# Antibody Fv variants against an Aureimonas winged helix-turn-helix protein

The target was a winged helix-turn-helix domain-containing protein from Aureimonas.

Target sequence: MAERAQDKLFLDDKEIAARLGVRAAMFPSIAQVLEKDGFPRRDPLFEDKRYWPACRSYLDRRQGVRQDDDGALPLNPDGKENWS

Starting Fv: VH: QVQLVESGGGVVRPGRSLRLSCAASGFTFSKSVMNWVRQAPGKGLEWVAYITSDGKEKYYRDSVKGRFTISRDDSKNTLYLQMNSLRTEDTAVYYCARDDDFLIPNGLIITAIAVWGLGTTVTVSS VL: DIVMTQSPLSLSVTPGEPASISCRSSQSLVNYFGRSAVDWYLQKPGHSPQLLIYLASNRASGVPDRFSGSGSGTEYTLKISRVEAEDVGVYYCMQGTVDRATFGQGTKLEIK

Modelled complex:
């Protein structure tokens, strides 16, 4: 997708919350849990923002969504990985 | 035991200002997301604003943005709504409301508006 | 803003009979976690609103099990399996998917 938001590499937590479809008030609790599992942390060198491409990759792997860098594909509706 | 008591409502002319207060008790105010919700006479509920527990993020409905300011003073356990440039369409009962945290089956904690005050009436008329 | 459209706007029900109230949103309310941030409220005559259902299908504490919520995407439903006299009031759906929450118009429930 070629939107301007895709060019932005570092997002603050409210921008990430919006992309997740959750309110900003809810995100701190989510981030706290996910950071213990390797979700990208805020980077003081970039205004305490998170590197969004890494955030998206982490989130995609966690949900079983197709991943560009590891080749994982979502299962089809009947649970098979091939179109048979 | 948990209690939210609004005050500061009244009758004012258009263009004037009012400040609403909500005194909170029976819970840890500083850890709570707080909201204002209003209801015009004979009409439905309308969300107005919320403020995060740390007070750093504030969100408003479009029709009040720039005129209303939500704020909190955790040392006084009090939520505020500063209402400037009041209009007749701002006439309503204003409720102070607290989000509660809910644990859902996958271990997430979500919030939803759950505790409501009794409301304070604001009337804006010529 | 996300528009929440309730139907019907008024409902007259015989005690003991079921009732169903729907709410349609102008866009999907399903978040990253597969959950819909749709809450249901009841405002009894002369009272402040009270939470009935959160996250589309979860009953709030103290809410009788005759109340249930369901739905996903853009369509959500509150059902009352057997209406009682104490259920009279106005029912609202609300989305909390984005920071600027919005309520439906309300559905007035009356007893025949």
């Amino acid at each position: 997708m070629a939107e301007r938001a895709q060019d932005k590499l570092f997002l603050d937590d409210k921008e990430i919350a919006a992309r997740l479809g959750v309110r900003a008030a809810m995100f701190p609790s989510i981030a706290q849990v996910l950071e213990k599992d390797g979700f990208p942390r805020r980077d003081p060198l970039f205004e305490d923002k998170r590197y969004w491409p890494a955030c998206r990759s982490y989130l995609d792997r966690r949900q079983g969504v197709r991943q560009d860098d590891d080749g994982a594909l979502p299962l089809n509706p009947d649970g098979k990985e091939n179109w048979s | 035991q948990v209690q939210l008591v609004e005050s500061g409502g009244g009758v004012v002319r258009p263009g004037r200002s009012l400040r609403l207060s909500c005194a909170a008790s029976g819970f840890t105010f500083s850890k709570s997301v707080m909201n204002w919700v209003r209801q015009a006479p004979g009409k439905g509920l309308e969300w107005v604003a919320y403020i995060t527990s740390d007070g750093k993020e504030k969100y408003y409905r479009d029709s009040v943005k720039g005129r209303f300011t939500i704020s909190r003073d955790d040392s006084k356990n009090t939520l505020y709504l500063q209402m400037n440039s009041l209009r007749t369409e701002d006439t309503a009962v204003y409720y102070c409301a607290r989000d509660d945290d809910f644990l859902i089956p996958n271990g997430l904690i979500i919030t939803a508006i759950a505790v409501w005050g009794l409301g304070t009436t604001v009337t804006v008329s010529s | 803003d996300i528009v929440m459209t309730q139907s019907p706007l008024s409902l007259s029900v015989t005690p003991g009979e079921p009732a169903s109230i729907s709410c349609r949103s102008s866009q999907s309310l399903v978040n990253y976690f597969g959950r819909s941030a749709v809450d249901w409220y009841l405002q009894k005559p002369g009272h402040s609103p009270q939470l009935l259902i959160y996250l589309a299908s979860n009953r709030a504490s103290g809410v009788p099990d005759r109340f249930s919520g369901s739905g996903s995407g853009t369509e959500y439903t509150l059902k009352i399996s057997r209406v009682e006299a104490e259920d009279v009031g106005v029912y609202y759906c609300m989305q909390g998917t984005v920071d600027r929450a919005t309520f439906g118009q309300g559905t007035k429930l009356e007893i025949k």

All structures and binding outcomes here were predicted by computation, and none was measured.

(1) Tyrosine in place of VH Asp99 (numbered sequentially along each chain) was predicted to be harmful. In the starting Fv, this CDR-H3 aspartate formed a salt bridge with Arg23 in a target loop. The mutant could not be placed reliably on the target, perhaps because a bulky neutral ring could not supply the charge pairing. The starting Fv remained the incumbent.

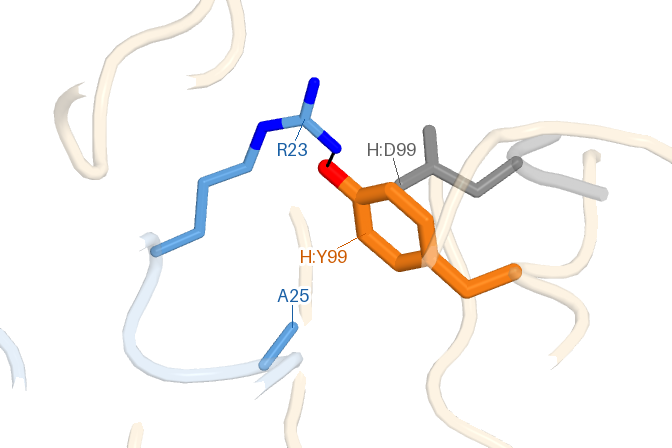
Tyrosine in place of VH Asp99 near target Arg23 and Ala25, with the old side chain gray, the new one orange and target residues blue. Dashes in these pictures mark polar contacts in a single prediction; the text follows the consensus of the predictions, so the two can differ.

(2) Tyrosine in place of VL Asp99, in CDR-L3, was predicted to be damaging and was not kept. The aspartate had rested against target Arg23 and hydrogen-bonded to the backbone of Ala24. No dependable binding geometry emerged for the mutant, so a preference for a compact hydrogen-bond acceptor could only be inferred.

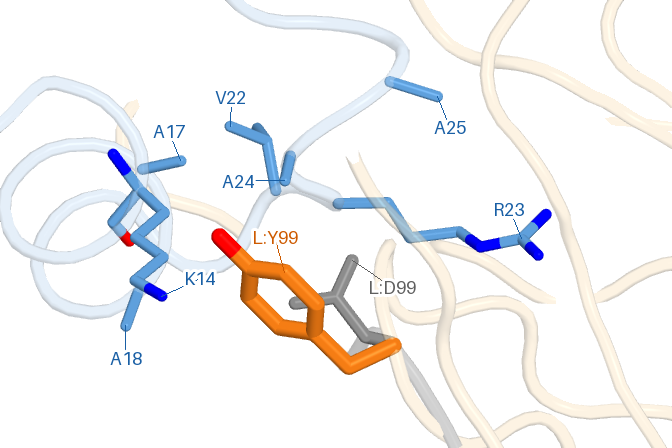
Tyrosine in place of VL Asp99, overlaid on the earlier pose, with target residues including Arg23 and Ala24.

(3) Asparagine in place of VH Tyr59, together with glycine in place of VL Asp99, was predicted to be harmful. Both original residues met target Ala24, the CDR-H2 tyrosine by packing and the aspartate by a hydrogen bond. Shortening both plausibly left that site unsupported, but the mutant's placement was uncertain and the two effects were inseparable. Neither replacement was kept.

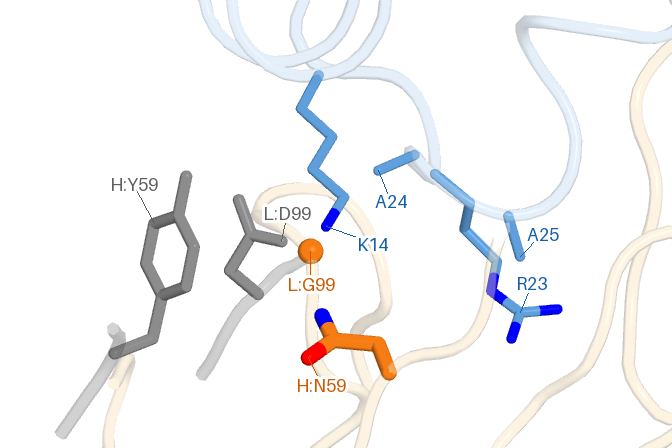
Asparagine in place of VH Tyr59 and glycine in place of VL Asp99, with target Lys14, Arg23, Ala24 and Ala25.

(4) Leucine in place of VH Thr111 was predicted to be advantageous, and this mutant became the incumbent. The CDR-H3 threonine had made no consistent contact, whereas leucine lay against Ala25 and Met26 in a target helix. A longer, wholly nonpolar side chain apparently reached a hydrophobic surface that threonine had left uncovered.

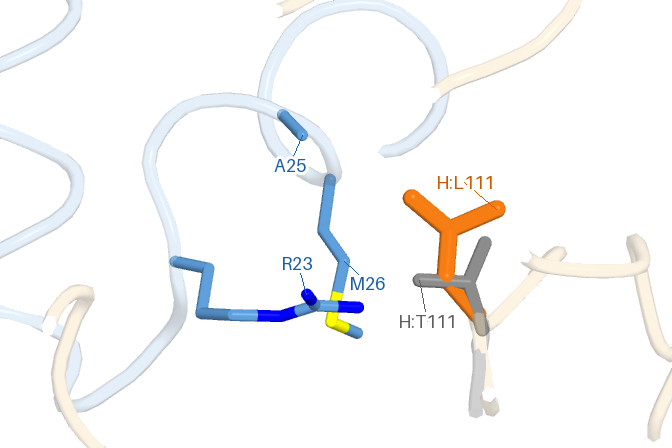
Leucine in place of VH Thr111, with target Arg23, Ala25 and Met26.

(5) Methionine in place of VL Arg35 was predicted to be very helpful and was carried forward. Neither residue at this CDR-L1 position engaged the target steadily. Nearby, VL Phe33 gained packing against target Leu20, while VL Thr97 lost its packing against Gly21. Removing a positive charge may have helped the loop settle on a nonpolar surface, but the contacts did not account for so large an effect.

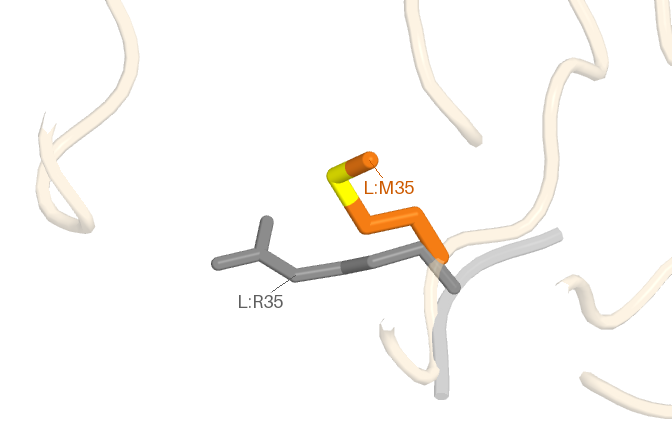
Methionine in place of VL Arg35, with no target residue near enough to be drawn.

(6) Phenylalanine in place of VH Leu108 and glutamate in place of VL Asp99 were jointly predicted to be advantageous, and both entered the incumbent. Each kept its predecessor's target partners: Ile30 and Val33 for the CDR-H3 phenylalanine, Arg23 and the Ala24 backbone for the glutamate. VH Ile109 gained packing against target Ser29, and VL Asn31 a hydrogen bond to the Gly21 backbone, while VH Val33 and Tyr50 lost their contacts with target Ala25. The broader ring or the longer acid may have adjusted the fit, but neither could be credited alone.

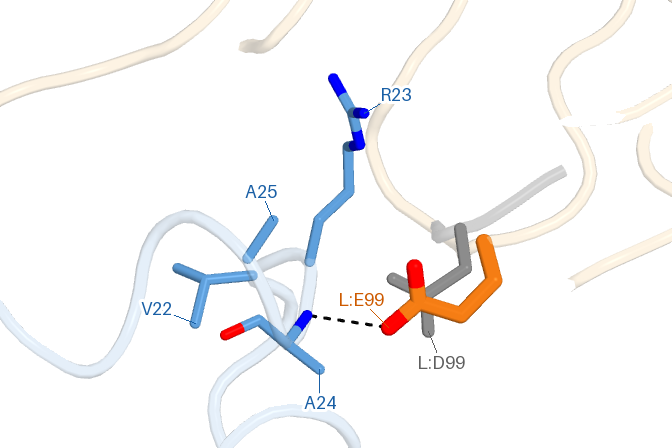
Glutamate in place of VL Asp99, with target Val22, Arg23, Ala24 and Ala25.

(7) A mutant with glycine in place of VH Asp99 and leucine in place of VL Thr97 was set aside, the pair being predicted to be severely damaging. The aspartate had paired with target Arg23, while the CDR-L3 threonine only grazed the loop from Gly21 to Arg23. No trustworthy arrangement of the complex resulted. Loss of the acid was a plausible cause, as in mutant 1, although the leucine may have contributed.

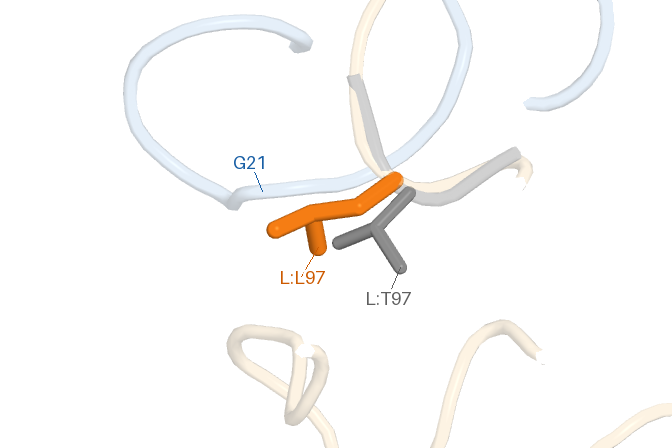
Leucine in place of VL Thr97, beside target Gly21.

(8) Tryptophan in place of VH Leu111 was predicted to be very harmful, so leucine stayed. The indole still covered target Ala25 and Met26, but VH Tyr50 and Asp99 lost their interactions with Arg23, and VH Ile109 its backbone hydrogen bond to Ser29. New contacts, from VH Phe108 to target Leu34, VL Asn31 to Val22 and VL Gly96 to Arg23, did not compensate. The large ring probably fitted only by displacing its neighbors.

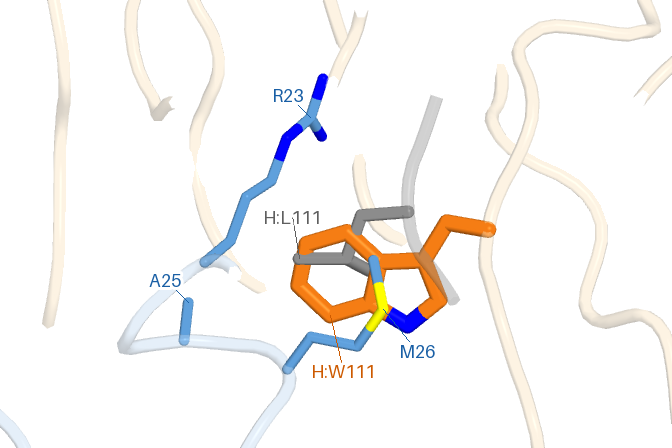
Tryptophan in place of VH Leu111, with target Arg23, Ala25 and Met26.

(9) Threonine in place of VL Val98 was predicted to be harmless but offered no gain, and the incumbent stood. Both residues merely brushed target Arg23 from CDR-L3. Exchanging a methyl for a hydroxyl preserved the branched shape and presumably mattered little at so peripheral a position.

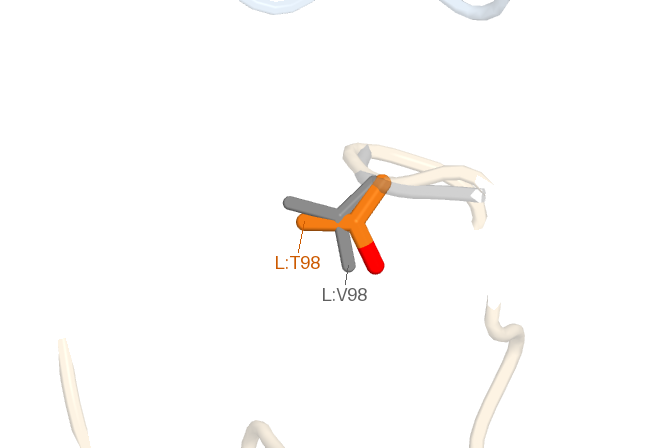
Threonine in place of VL Val98, with no target residue near enough to be drawn.

(10) Methionine in place of VL Phe33 was predicted to be highly damaging and was discarded. The CDR-L1 phenylalanine had nestled among target Leu20, Val22, Ile30, Leu34 and Arg62, of which methionine reached only Leu34. Renewed packing of VH Val33, Tyr50 and Thr52 against target Ala25 did not make up the difference. The pocket seemed to need a broad, rigid ring as well as hydrophobicity.

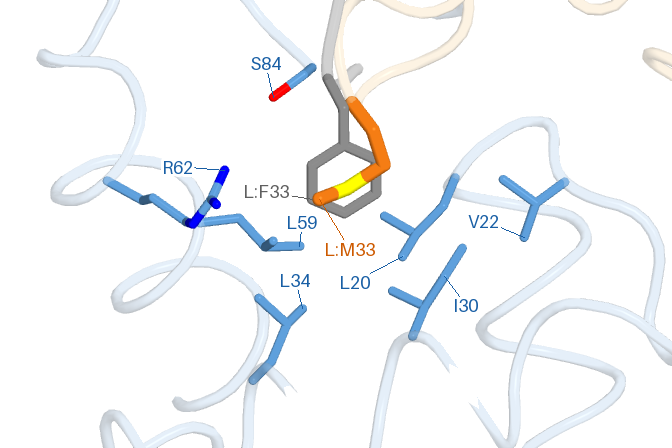
Methionine in place of VL Phe33, the old binder overlaid on the new pose, with target residues including Leu20, Val22, Ile30, Leu34 and Arg62.

(11) Arginine in place of VH Gly107, combined with phenylalanine in place of VH Leu111, was predicted to be very harmful, and neither was retained. Glycine had skimmed target Val33, and arginine only skimmed Ser29 and Val33. Phenylalanine preserved the packing against Ala25 and Met26, while VL Asn31 traded its hydrogen bond to target Gly21 for contact with Val22. These modest shifts left the result largely unexplained; crowding by the ring and loss of glycine's flexibility in CDR-H3 were both possible.

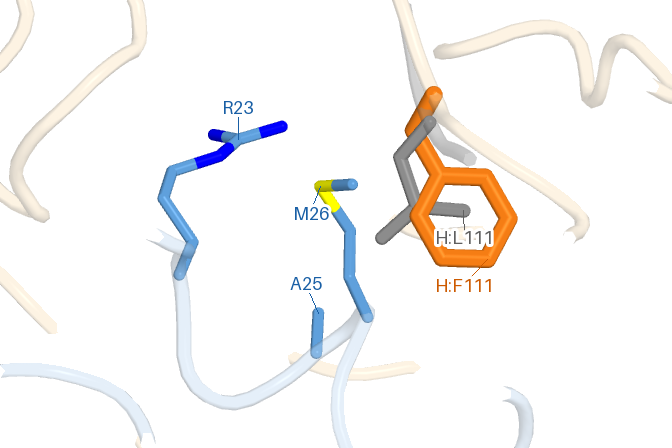
Phenylalanine in place of VH Leu111, with target Arg23, Ala25 and Met26.

(12) Threonine in place of VH Ile109 and histidine in place of VL Tyr32 were together predicted to be damaging, leaving the incumbent unchanged. Threonine kept the backbone hydrogen bond to target Ser29 but lost the packing there. Histidine, in CDR-L1, still met target Leu20 and Leu59 but lacked tyrosine's contacts with Arg62 and Gln63 and its hydrogen bond to the Leu59 backbone. The VH Asp99 salt bridge, the VL Asn31 hydrogen bond and the VL Phe33 contact with Arg62 also disappeared, although VH packing around target Ala25 increased. Either smaller side chain could have been responsible.

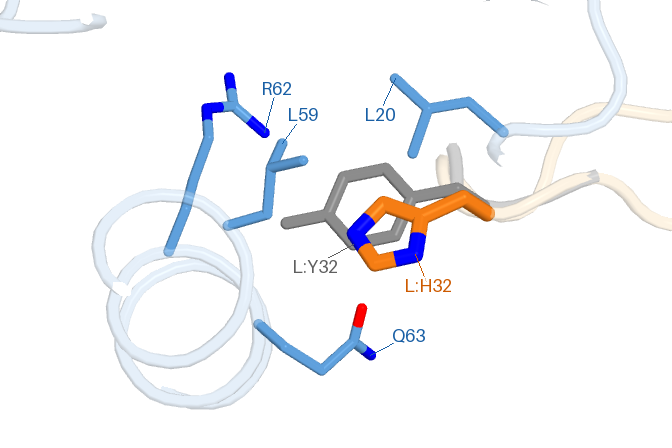
Histidine in place of VL Tyr32, with target Leu20, Leu59, Arg62 and Gln63.

(13) Glutamine in place of VL Thr97 was predicted to be tolerated, without displacing the incumbent. Where threonine had lightly touched the target loop from Gly21 to Arg23, the longer glutamine settled against Gly21. A flexible polar side chain meeting a glycine probably buried too little nonpolar surface to matter.

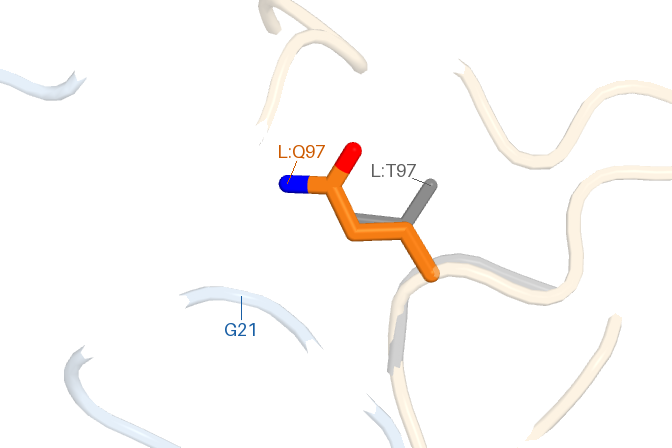
Glutamine in place of VL Thr97 beside target Gly21, the old binder overlaid on the new pose.

(14) With glutamate in place of VH Tyr50, the predicted effect was neutral, and tyrosine was retained. Packing of the CDR-H2 ring against target Arg23 gave way to a salt bridge, and VL Val98 gained contact with Gly21. Because Arg23 already had acidic neighbors, another charge may only have repaid the lost packing and the cost of shedding water.

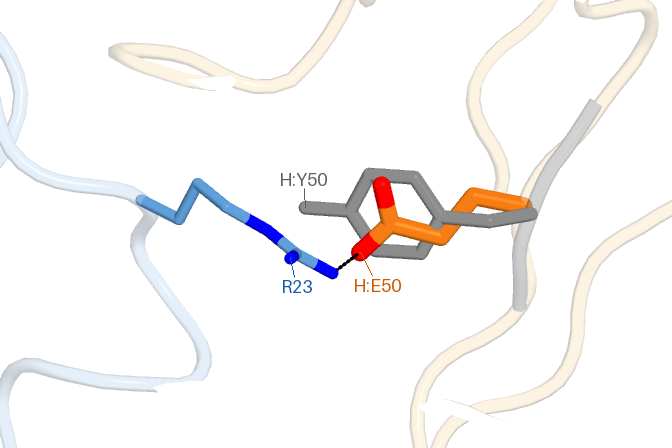
Glutamate in place of VH Tyr50 beside target Arg23, the old binder overlaid on the new pose.

(15) Phenylalanine in place of VL Tyr32 was predicted to be harmful and was not adopted. The main-chain hydrogen bond with target Leu20 survived, as did packing against Leu20, Leu59 and Gln63, but the bond to the Leu59 backbone and the Arg62 contact were lost. VL Phe33 also parted from Arg62, and VL Asn31 lost its bond to Gly21. The tyrosine hydroxyl therefore appeared to help anchor this stretch of CDR-L1.

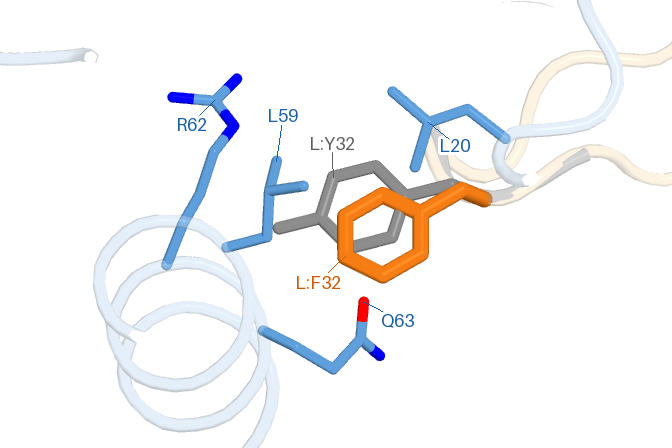
Phenylalanine in place of VL Tyr32, with target Leu20, Leu59, Arg62 and Gln63.

(16) Isoleucine in place of VH Phe108 was predicted to be severely damaging, and the incumbent held. Phenylalanine had spanned target Ile30 and Val33, about a helical turn apart, whereas isoleucine reached only Ile30. VL Asn31 lost its hydrogen bond to Gly21, though it and VL Thr97 gained packing on that target loop. Since leucine had earlier reached both helix residues, the fault may have lain in isoleucine's branching near the backbone, beyond any loss of aromatic surface.

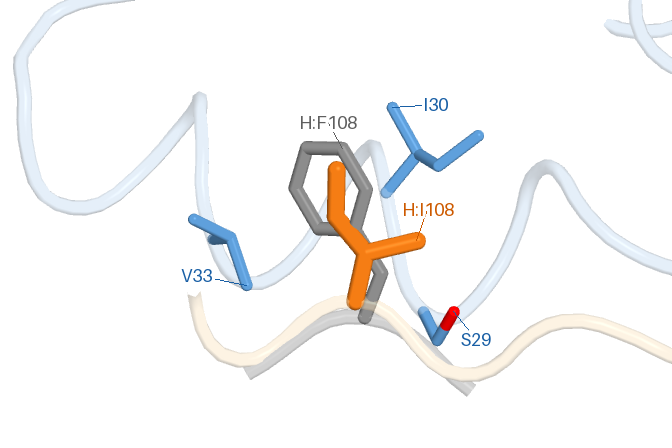
Isoleucine in place of VH Phe108, with target Ser29, Ile30 and Val33.

(17) Histidine in place of VH Leu111 was predicted to be tolerated, though no better than leucine, which stayed. It kept the contact with target Met26 but not Ala25. The VH Asp99 salt bridge was lost, while VL Val98 and Glu99 gained backbone hydrogen bonds to target Arg23. These may have compensated, and the small ring was presumably easier to accommodate than tryptophan.

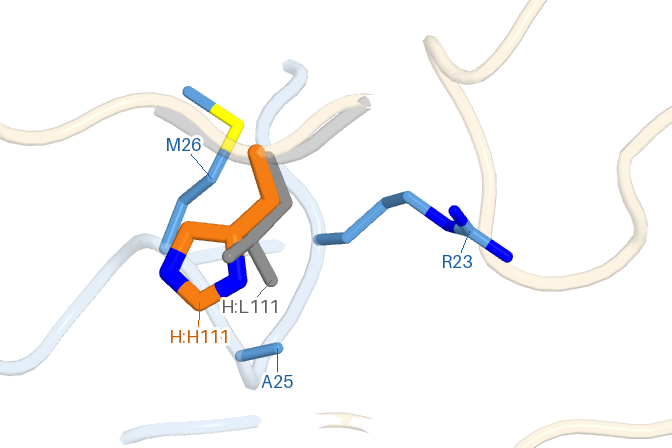
Histidine in place of VH Leu111, with target Arg23, Ala25 and Met26.

(18) Tryptophan in place of VL Glu99 was predicted to be very harmful and was rejected. Glutamate had lain along target Arg23 and hydrogen-bonded to the Ala24 backbone, whereas tryptophan found no lasting contact. VL Asn31 also lost its bond to Gly21, and VL Tyr32 its packing against Gln63. As in mutant 2, a large aromatic residue seemed unable to stand in for a carboxylate.

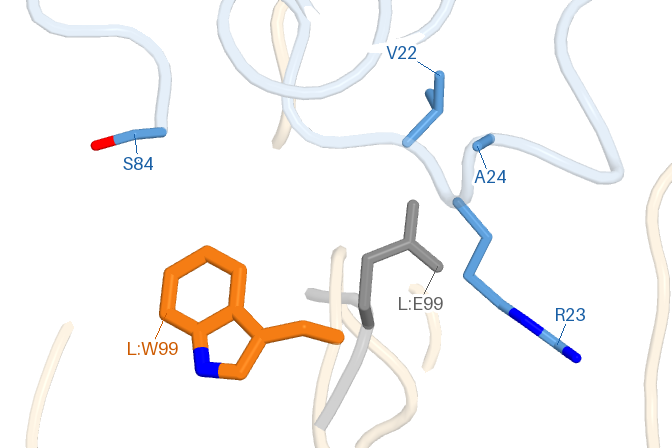
Tryptophan in place of VL Glu99, with target Val22, Arg23, Ala24 and Ser84.

The best design overall was mutant 6, predicted to bind far better than the starting Fv, with a confidently modelled interface. It carried phenylalanine in place of VH Leu108, leucine in place of VH Thr111, methionine in place of VL Arg35 and glutamate in place of VL Asp99.

Final Fv: VH: QVQLVESGGGVVRPGRSLRLSCAASGFTFSKSVMNWVRQAPGKGLEWVAYITSDGKEKYYRDSVKGRFTISRDDSKNTLYLQMNSLRTEDTAVYYCARDDDFLIPNGFIILAIAVWGLGTTVTVSS VL: DIVMTQSPLSLSVTPGEPASISCRSSQSLVNYFGMSAVDWYLQKPGHSPQLLIYLASNRASGVPDRFSGSGSGTEYTLKISRVEAEDVGVYYCMQGTVERATFGQGTKLEIK

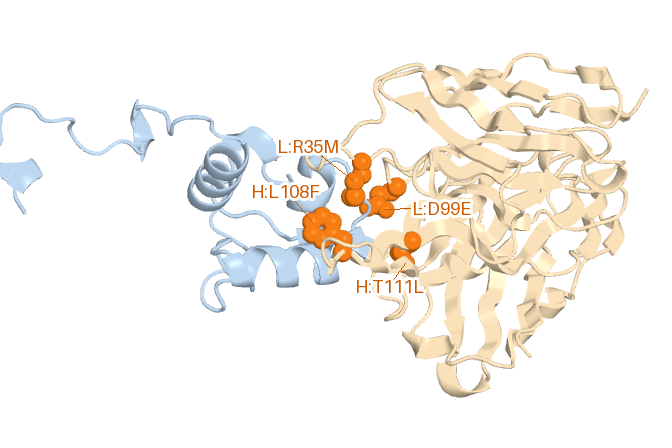
The whole final complex, with the target pale blue, the binder pale orange and side chains that differ from the start as orange spheres.

The predictions favored an interface carried mainly by CDR-L1 and CDR-H3. In VL, they favored Phe33 in the largely hydrophobic pocket, Tyr32 with its hydroxyl bonded to the target Leu59 backbone, and methionine over arginine at position 35. In VH, they favored a hydrophobic residue at 108 able to span target Ile30 and Val33, and a medium-sized one, leucine or histidine, at 111 against Met26. Around target Arg23 and Ala24, acids were preferred at both VH 99 and VL 99. VH Glu57 paired with target Lys14 and VH Ile110 covered Met26, but neither was varied, while VH 50, VL 97 and VL 98 each accepted a replacement without benefit. The predictions disfavored exchanging either acid at 99 for an aromatic residue, tryptophan at VH 111, isoleucine at VH 108, and loss of the VL Tyr32 hydroxyl or the VL Phe33 ring.